A site that mixes exposed aromatic and aliphatic side chains with charged groups and open backbone poses a chemical problem: a binder must cover the greasy patches while supplying partners for the polar atoms it takes out of water. The target here, a DUF6193 family natural product biosynthesis protein from Streptomycetaceae, presented such a surface to an antibody Fv. All structures and binding effects described here were inferred by computation, and none was measured.

Target sequence: MTIDGMDGERDREWRAALGAWRPPHKAGDWASPAMWRLLQLAVDEPVLRALFPWTSMNELHVSTTGDFRDYRSESFPAISASASGFVVMAHPWGLEHVVLETSDPVAALACMVRLMEDRLPAP

Starting antibody: VH: QVQLVQSGAEVKKPGSSVKVSCKASGYTFTRYYINWVRQAPGQGLEWMGEINPSNGNTYYNEKFKAKATITADKSTSTAYMELSSLRSEDTAVYYCARKVKIRGRIEDYWGQGTTVTVSS VL: DIQMTQSPSSLSASVGDRVTITCRASQDIRFFLNWYQQKPGKAPKLLIYYADELESGVPSRFSGSGSGTDFTFTISSLQPEDIATYFCQQNQFYPATFGGGTKVEIK

The two are predicted to dock like this:
């Protein structure tokens, strides 16, 4: 896929993910503000930006395809966001393998990127 | 073999409270959320909230935030839900459930349900 | 909250019939849609996740389709053991929400 075609799909998915979490948020919504903070930083992270984002509940995930169901065996790290901070999971299956808990979304993303560097396909 | 075993049925008077337990076994309790779901007689299912047992963070459906208090005890691998100021409309079956993502799959494990009946 | 509108609320069909149940979400939930079967007195049982993925051990006569806001659950050839109430559930956004259910009976 050419740069515009692949970049167009990725750009659309990143804009959609940001739009889904964009303020204003209703009072008492603990997940959306944290997800918004995380996504605003994640969209500028070069490693993550080269992948497709997807979100479910309070979790940010990435995939090599626009529909992660095409590659279910992918084992990329993920981040869970909440009012109490960010939890970096080494695998996409929830809380099973936590490698970092932090209040700093920059540290969470750096940890995620570090874990991904061993898992991305060779160029 | 993952199991979620709930406490027995309760009959309560209006104005009282009840605490339902959900004992987990067959897995590492702190690594998975415990969800609570209610089902009033002849009605559909309503997600009430969930808890992260590792840190106690609890996420409520706002509809139930004033009614329910969800907690977990790591030392006994048990989640709890307390319902306060019971009214007849709180009569329902209450389920705990654990949702697990395993290598691109989702597996649900449900407790057997706890019937709470509120009557005078 | 995301409203899940499920229809029909009940249906009655003969053994061997194709049964179709629909769910509509009040906003885009992509493919984060589950289908559950509940028999009387039992906890719900997951049949389908991610809109179209069959859970392990679930008969192939069950299927799901759709994405975005419109979803369909199908039983290709209704069997007597399929008498149950079926629910959709979205888990894209908190709070997770269920459809109102569809009670399936045999004529």
């Amino acid at each position: 896929m050419t740069i515009d075609g692949m970049d167009g799909e990725r750009d659309r998915e990143w804009r959609a993910a940001l739009g889904a979490w964009r303020p204003p948020h209703k009072a008492g919504d603990w997940a959306s503000p944290a997800m918004w903070r995380l996504l605003q930083l994640a969209v500028d992270e070069p490693v993550l930006r080269a992948l497709f984002p997807w979100t479910s509940m309070n979790e940010l995930h990435v995939s090599t395809t626009g529909d992660f169901r095409d590659y279910r065996s992918e084992s990329f790290p993920a981040i869970s966001a909440s009012a109490s901070g960010f939890v970096v999971m080494a695998h996409p299956w929830g809380l099973e393998h936590v490698v970092l808990e932090t209040s700093d979304p920059v540290a969470a993303l750096a940890c995620m990127v570090r874990l991904m560097e061993d898992r991305l396909p060779a160029p | 073999q993952v199991q979620l075993v709930q406490s027995g049925a309760e009959v309560k008077k209006p104005g009282s409270s009840v605490k339902v337990s959900c004992k987990a076994s067959g897995y590492t309790f702190t690594r998975y959320y415990i969800n609570w779901v209610r089902q009033a007689p002849g009605q559909g299912l309503e997600w009430m909230g969930e808890i992260n047992p590792s840190n106690g963070n609890t996420y409520y459906n706002e509809k139930f935030k004033a009614k329910a208090t969800i907690t977990a005890d790591k030392s006994t691998s048990t989640a709890y839900m307390e319902l306060s100021s019971l009214r007849s409309e709180d009569t329902a079956v209450y389920y705990c459930a654990r949702k697990v993502k395993i290598r691109g799959r989702i597996e649900d494990y449900w407790g057997q349900g706890t019937t709470v009946t509120v009557s005078s | 909250d995301i409203q899940m509108t499920q229809s029909p609320s009940s249906l009655s069909a003969s053994v061997g019939d194709r049964v179709t149940i629909t769910c509509r979400a009040s906003q885009d939930i992509r493919f984060f849609l589950n289908w559950y079967q509940q028999k009387p007195g039992k906890a719900p049982k997951l049949l389908i996740y991610y809109a179209d993925e069959l859970e392990s051990g679930v008969p192939s006569r069950f299927s799901g389709s759709g994405s975005g806001t419109d979803f369909t659950f199908t039983i290709s050839s209704l069997q007597p053991e399929d008498i149950a109430t079926y629910f959709c559930q979205q888990n894209q956004f908190y709070p997770a929400t269920f459809g109102g259910g569809t009670k399936v009976e045999i004529k």

Numbering runs sequentially along each chain and follows no antibody scheme. Antibody residues are marked heavy or light, and each variant was compared with the parent, meaning the best design up to that point.

The first variant combined heavy Y32->D and heavy Y33->L in CDR-H1 and gave a large predicted loss. In the parent, heavy Y33 rested against target L95, which heavy Y32 only grazed. The variant could not be placed reliably on the target, so its contacts were unknown. Removing two adjacent rings may have undermined this loop, but neither replacement could be blamed alone.

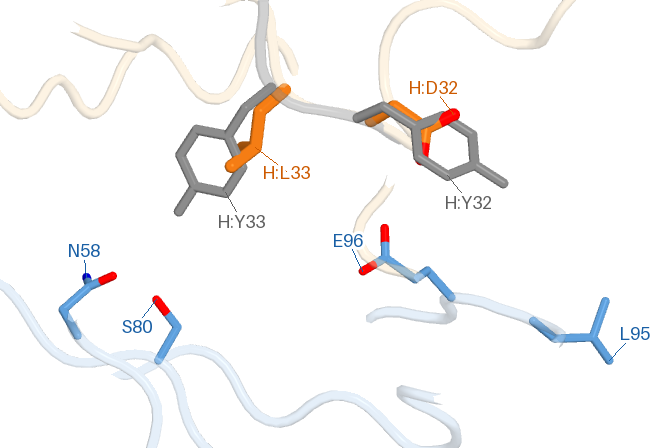
Heavy Y32->D and Y33->L near target N58, S80, L95 and E96, with old side chains in gray, new ones in orange and target residues in blue. Only one of the repeated predictions is pictured each time, with dashes for its possible hydrogen bonds; the discussion ignores those that don't recur across predictions.

Heavy Y33->L paired with light N91->G in CDR-L3 was predicted to bind far worse. The leucine made no lasting contact where the tyrosine had met target L95. The glycine kept a backbone hydrogen bond to target S56 but had no side chain to lay against target M57. Packing on target W21 and W30 also diminished, despite new contacts from heavy Y59.

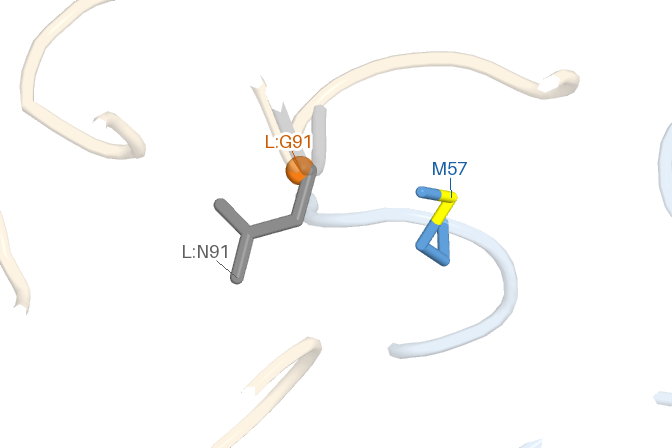
Light N91->G beside target M57.

Heavy R31->K in CDR-H1 left predicted binding about the same. Lysine lay against target E96 as arginine had, and its backbone added a hydrogen bond to that of target L95. One long, positive side chain apparently served as well as the other, and the parent was kept.

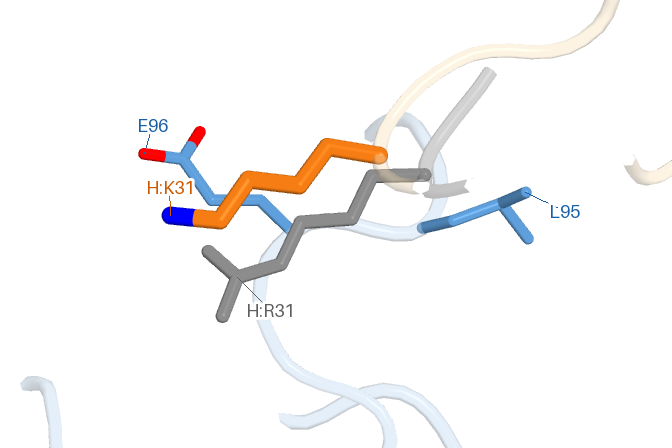
Heavy R31->K with target L95 and E96.

The calculation was also indifferent to heavy Y32->V, which was not adopted. Both residues merely brushed target L95, and a new salt bridge from light D52 to target R72 brought no clear benefit. The ring at this position therefore seemed dispensable.

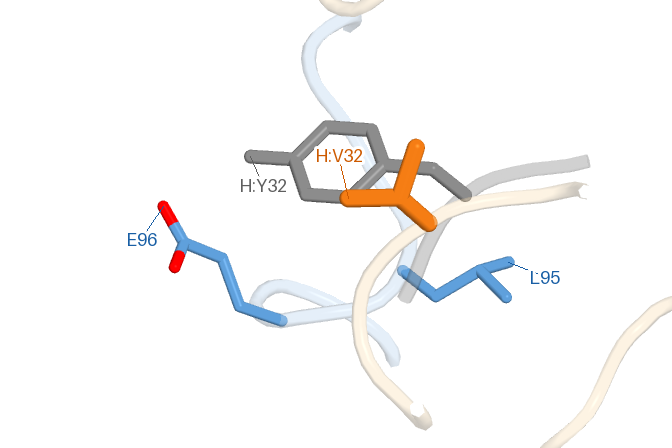
Heavy Y32->V near target L95 and E96.

Heavy Y32->T with light Q92->L in CDR-L3 was strongly disfavored by the calculation. No dependable complex emerged. In the parent, light Q92 had hydrogen-bonded through its side chain to the backbone of target T55, and through its backbone to that of target M57. Leucine has no amide for the first of these bonds, a plausible source of the loss.

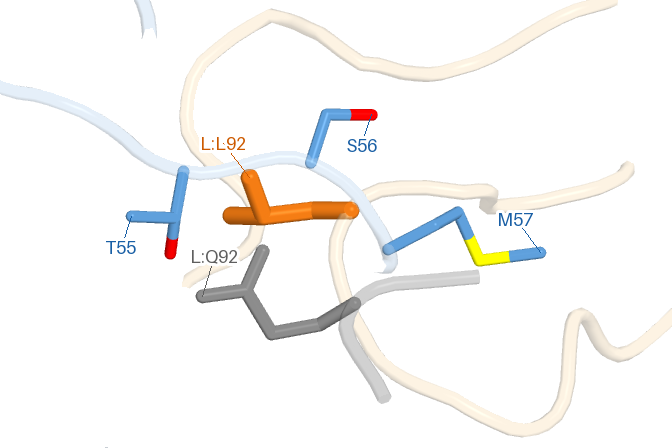
Light Q92->L beside target T55, S56 and M57.

Heavy Y32->Q with light Q92->L likewise produced a large predicted loss, again without a reliable binding arrangement. Because heavy position 32 had tolerated valine, suspicion fell on the shared leucine and its inability to bond to the target strand. Light Q92->L was not tested alone, however.

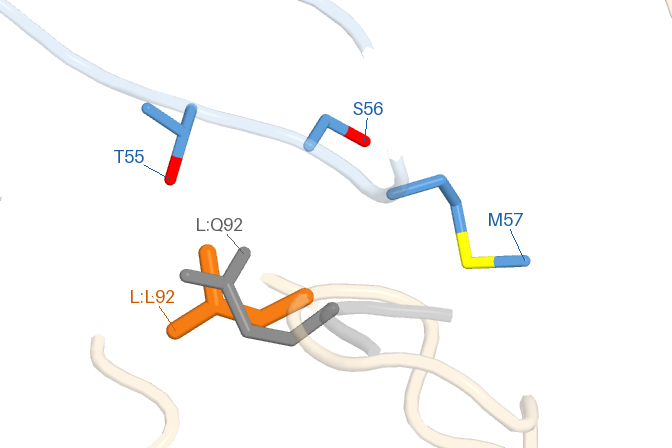
Light Q92->L and the target segment from T55 to M57.

Light Y50->E in CDR-L2 was predicted to impair binding. The tyrosine had held no persistent contact, whereas glutamate formed a salt bridge and a backbone hydrogen bond with target R72, which light D52 also engaged. Meanwhile light F93 came away from target A20 and W21. Exposed ion pairs often gain little over contact with water, and these may not have repaid the lost hydrophobic packing.

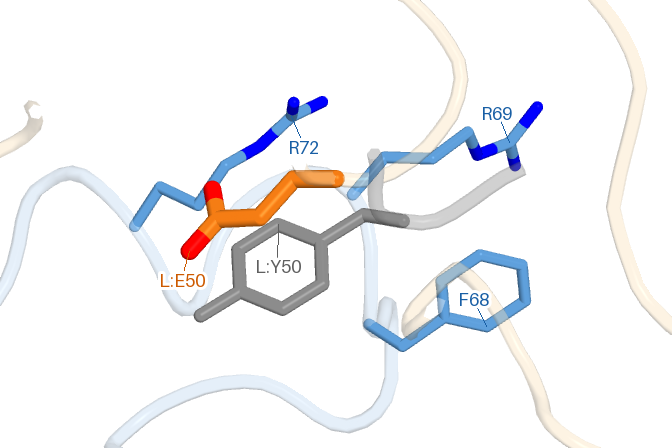
Light Y50->E near target F68, R69 and R72.

A variant carrying heavy Y33->D, heavy Y59->R, heavy K101->D and light F93->L was predicted to bind far worse. Its position on the target was too uncertain to interpret. The replaced aromatic residues had covered target L95, W30, A20 and W21, while heavy K101 in CDR-H3 had lain against target W93 and paired with target E59. Aspartate there could have repelled E59, although the four effects were inseparable.

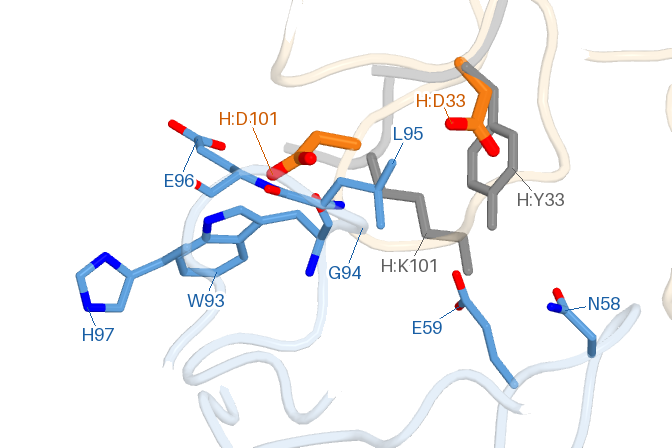
Heavy K101->D and Y33->D, laid onto the parent's pose, near target N58, E59, W93, L95 and E96.

Heavy R31->N, heavy N57->D, heavy T58->V and light F32->L together gave a predicted gain. Heavy N31 stayed against target E96 and added a backbone hydrogen bond to target L95. In CDR-H2, heavy D57 bonded to the backbone of target A83, where asparagine had only skimmed target S84, and heavy V58 just reached target W30, where threonine had lacked a stable partner. The neighboring heavy Y59 gained contacts with target D29 and A31. In CDR-L1, light L32 kept the packing on target S56 but gave up target W54. Better seating of CDR-H2 was a possible explanation, though no replacement was isolated. All four passed into the new parent.

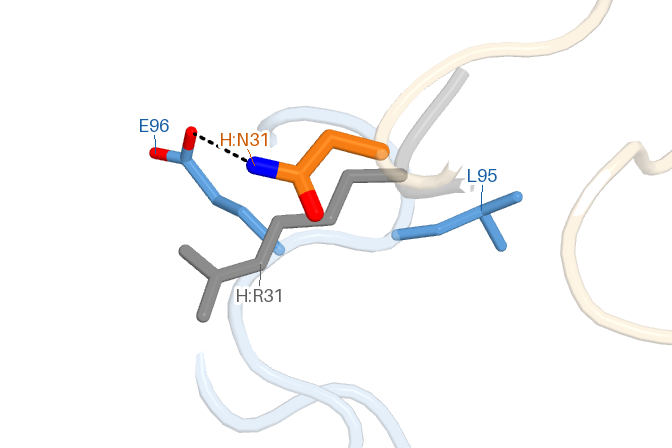
Heavy R31->N with target L95 and E96.

Heavy N55->A with light Y94->R was heavily disfavored by the calculation, and no trustworthy complex was obtained. Heavy N55 in CDR-H2 had scarcely met target E101. Light Y94 in CDR-L3, by contrast, had nestled against target A31, M57 and N58 and hydrogen-bonded to N58. Putting a charge among these neutral residues seemed the likelier cause.

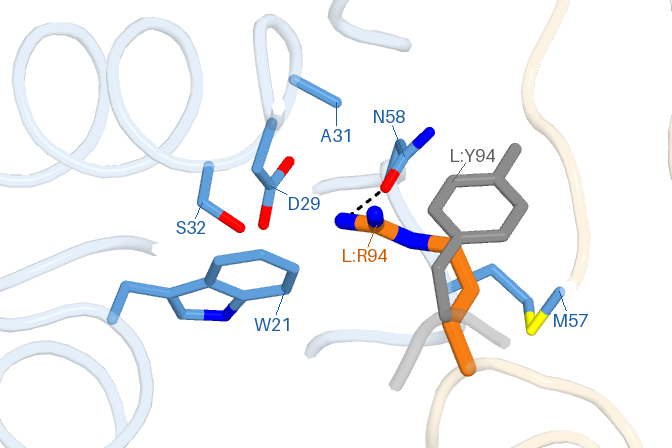
Light Y94->R among target W21, D29, A31, M57 and N58.

Heavy Y32->H made no appreciable difference to predicted binding. In this parent the tyrosine hydrogen-bonded to target E96, while histidine only grazed target W93, G94 and L95. The salt bridge from heavy K101 to target E59 also disappeared, suggesting that neither interaction was decisive. The parent was retained.

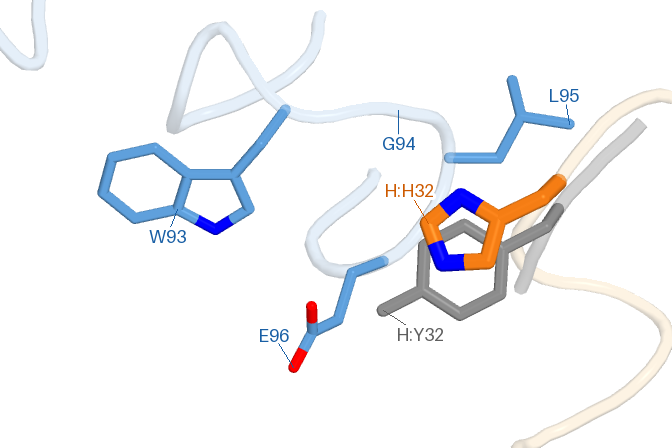
Heavy Y32->H beside target W93, G94, L95 and E96.

Heavy Y32->H combined with light F31->V in CDR-L1 was predicted to improve binding. The histidine again made only glancing contacts. Light F31 had leaned on target W54, F68 and Y71, and valine instead sat against target F68 and R69. Since the histidine alone had been neutral, the gain probably came from the valine, whose compact shape may have fitted this patch more easily. Both replacements were carried forward.

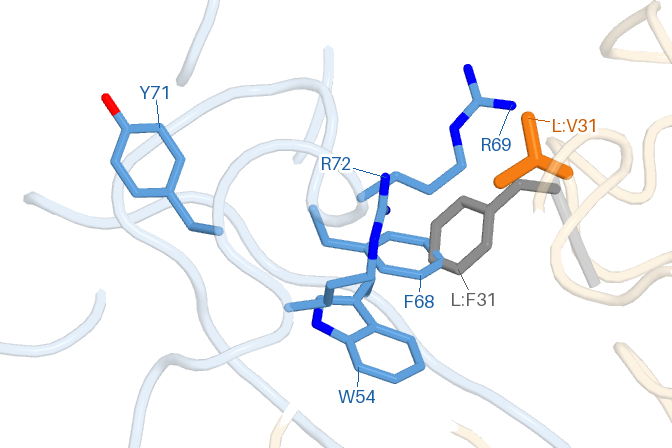
Light F31->V near target W54, F68, R69 and Y71.

The combination of heavy V58->E, light V31->M, light Y94->R and light A96->G brought a large predicted loss. The glutamate lacked the backbone hydrogen bond that heavy V58 now made to target W30. The arginine kept contact with target M57 and N58 but lost target A31, while the methionine and glycine preserved their predecessors' contacts. Elsewhere, heavy Y33 lost hydrogen bonds to target N58 and S80. Light Y94->R had again accompanied a severe decline, though again in company.

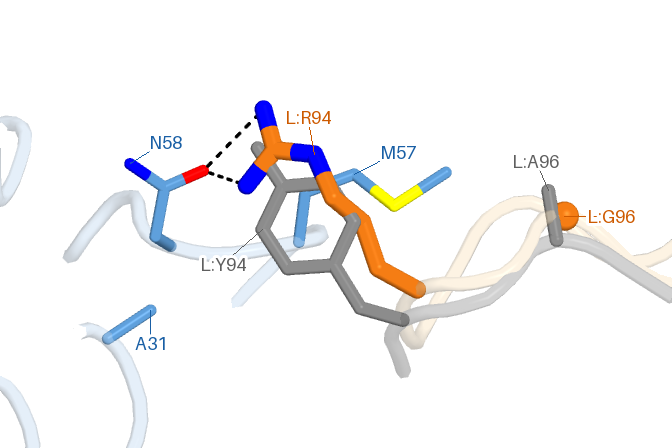
Light Y94->R and A96->G with target A31, M57 and N58.

With heavy V58->L alone, the antibody was predicted to bind worse. The backbone hydrogen bond to target W30 gave way to a faint touch, as it had with glutamate. Valine branches close to the backbone and may have helped position it for that bond. Branching was probably not the whole story, since the original threonine shares it and had made no stable contact.

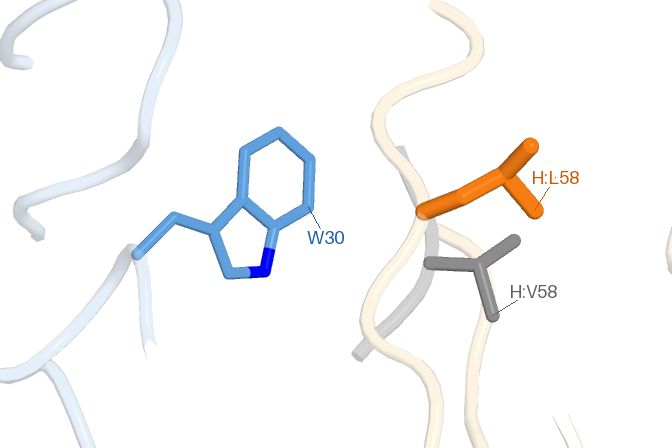
Heavy V58->L beside target W30.

Light N91->Q was favored by the calculation and joined the parent. Glutamine kept the backbone hydrogen bond to target S56 but lost the packing on target M57. The new contacts appeared in CDR-H3: heavy K101 bonded to the backbone of target W93 and formed a salt bridge with target E96, and heavy I102 settled against target S56. Heavy N31 lost its backbone bond to target L95. The benefit thus seemed indirect, perhaps arising because the longer side chain adjusted the neighboring heavy loop.

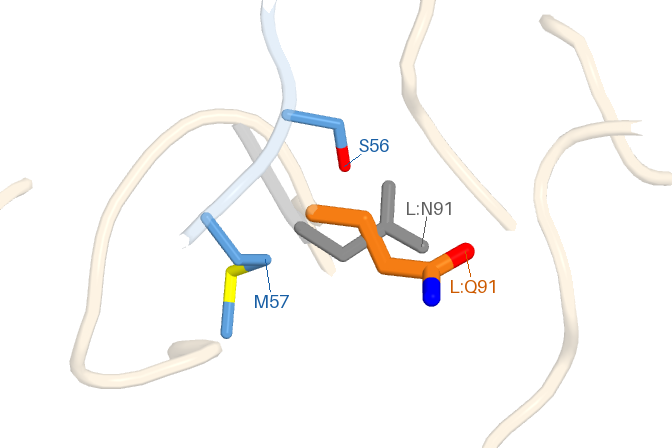
Light N91->Q with target S56 and M57.

Heavy K99->Y in CDR-H3 yielded neither a predicted gain nor a loss and was left behind. Lysine had brushed target M57 and N58, and tyrosine brushed only M57. Heavy N31, Y33 and D57 acquired hydrogen bonds while heavy K101 let go of target W93 and E96, so the changes may have cancelled.

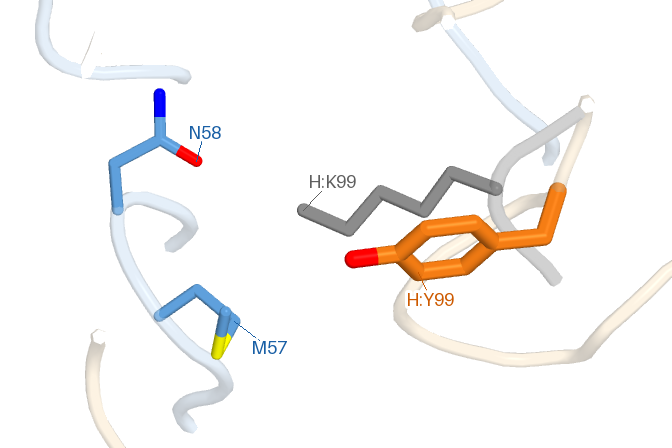
Heavy K99->Y near target M57 and N58.

Heavy N31->S, heavy Y33->R, light Y50->R and light F93->P together were predicted to impair binding severely. The serine stayed against target E96, and heavy R33 kept target L95 while trading a hydrogen bond to target N58 for one to S80 and a salt bridge with E59. Light R50 only skimmed target F68, on which the tyrosine had come to rest, and the proline abandoned target A20 and W21. Heavy I102 also lost its packing. New polar contacts apparently failed to offset the lost nonpolar ones, and the parent stood.

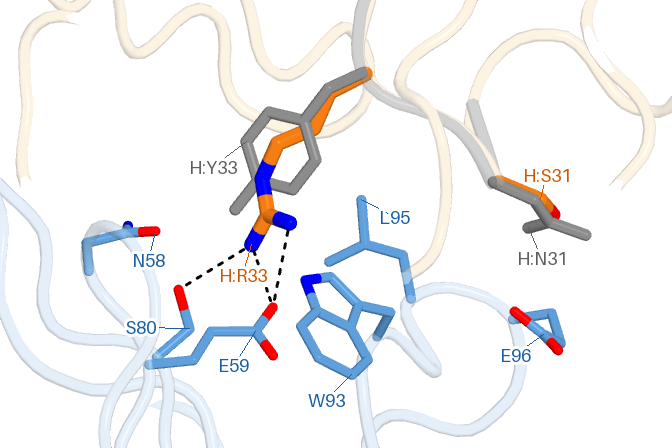
Heavy Y33->R and N31->S near target N58, E59, S80, L95 and E96.

The best design overall carried heavy R31->N, Y32->H, N57->D and T58->V with light F31->V, F32->L and N91->Q. It was predicted to bind far better than the starting antibody, and its interface was modelled with confidence.

Final antibody: VH: QVQLVQSGAEVKKPGSSVKVSCKASGYTFTNHYINWVRQAPGQGLEWMGEINPSNGDVYYNEKFKAKATITADKSTSTAYMELSSLRSEDTAVYYCARKVKIRGRIEDYWGQGTTVTVSS VL: DIQMTQSPSSLSASVGDRVTITCRASQDIRVLLNWYQQKPGKAPKLLIYYADELESGVPSRFSGSGSGTDFTFTISSLQPEDIATYFCQQQQFYPATFGGGTKVEIK

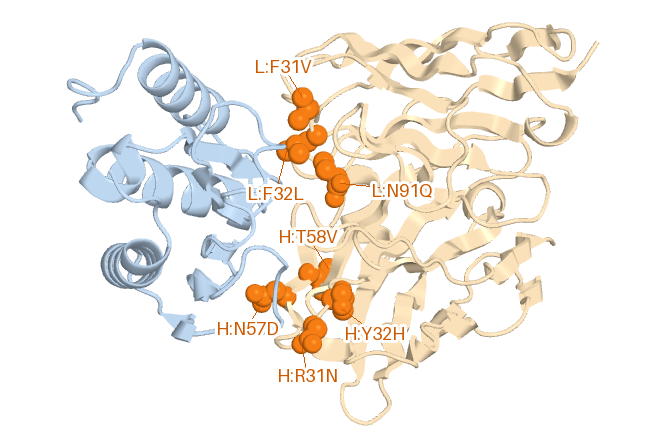
The whole final complex, with the target in pale blue, the antibody in pale orange and side chains that differ from the start as orange spheres.

Against this target, the predictions favored a CDR-L3 that hydrogen-bonded along target T55 to N58, with glutamine at light 91 and 92. They also favored aromatic cover for the nonpolar patches: light F93 on target A20 and W21, light Y94 on target A31 and M57, heavy Y33 on target L95, and heavy Y59 on target W30. The case for these rings and for light Q92 rested on contacts and combined replacements. Tyrosine at light 50, finally against target F68, was preferred to glutamate in a direct comparison.

Around this core, the predictions favored compact valines at light 31, by target W54 and F68, and at heavy 58, by target W30. The best model also placed heavy D57 at the backbone of target A83 and heavy I102 against target S56 and H61. Its charges were complementary, with heavy K101 facing target E96, light R30 facing target E13 and light D52 facing target R69. Heavy 31, 32 and 99 tolerated the single replacements tried. The calculations argued against lengthening heavy 58, against combinations that removed the light Q92 amide or the central aromatic rings, and against adding salt bridges at the expense of hydrophobic packing.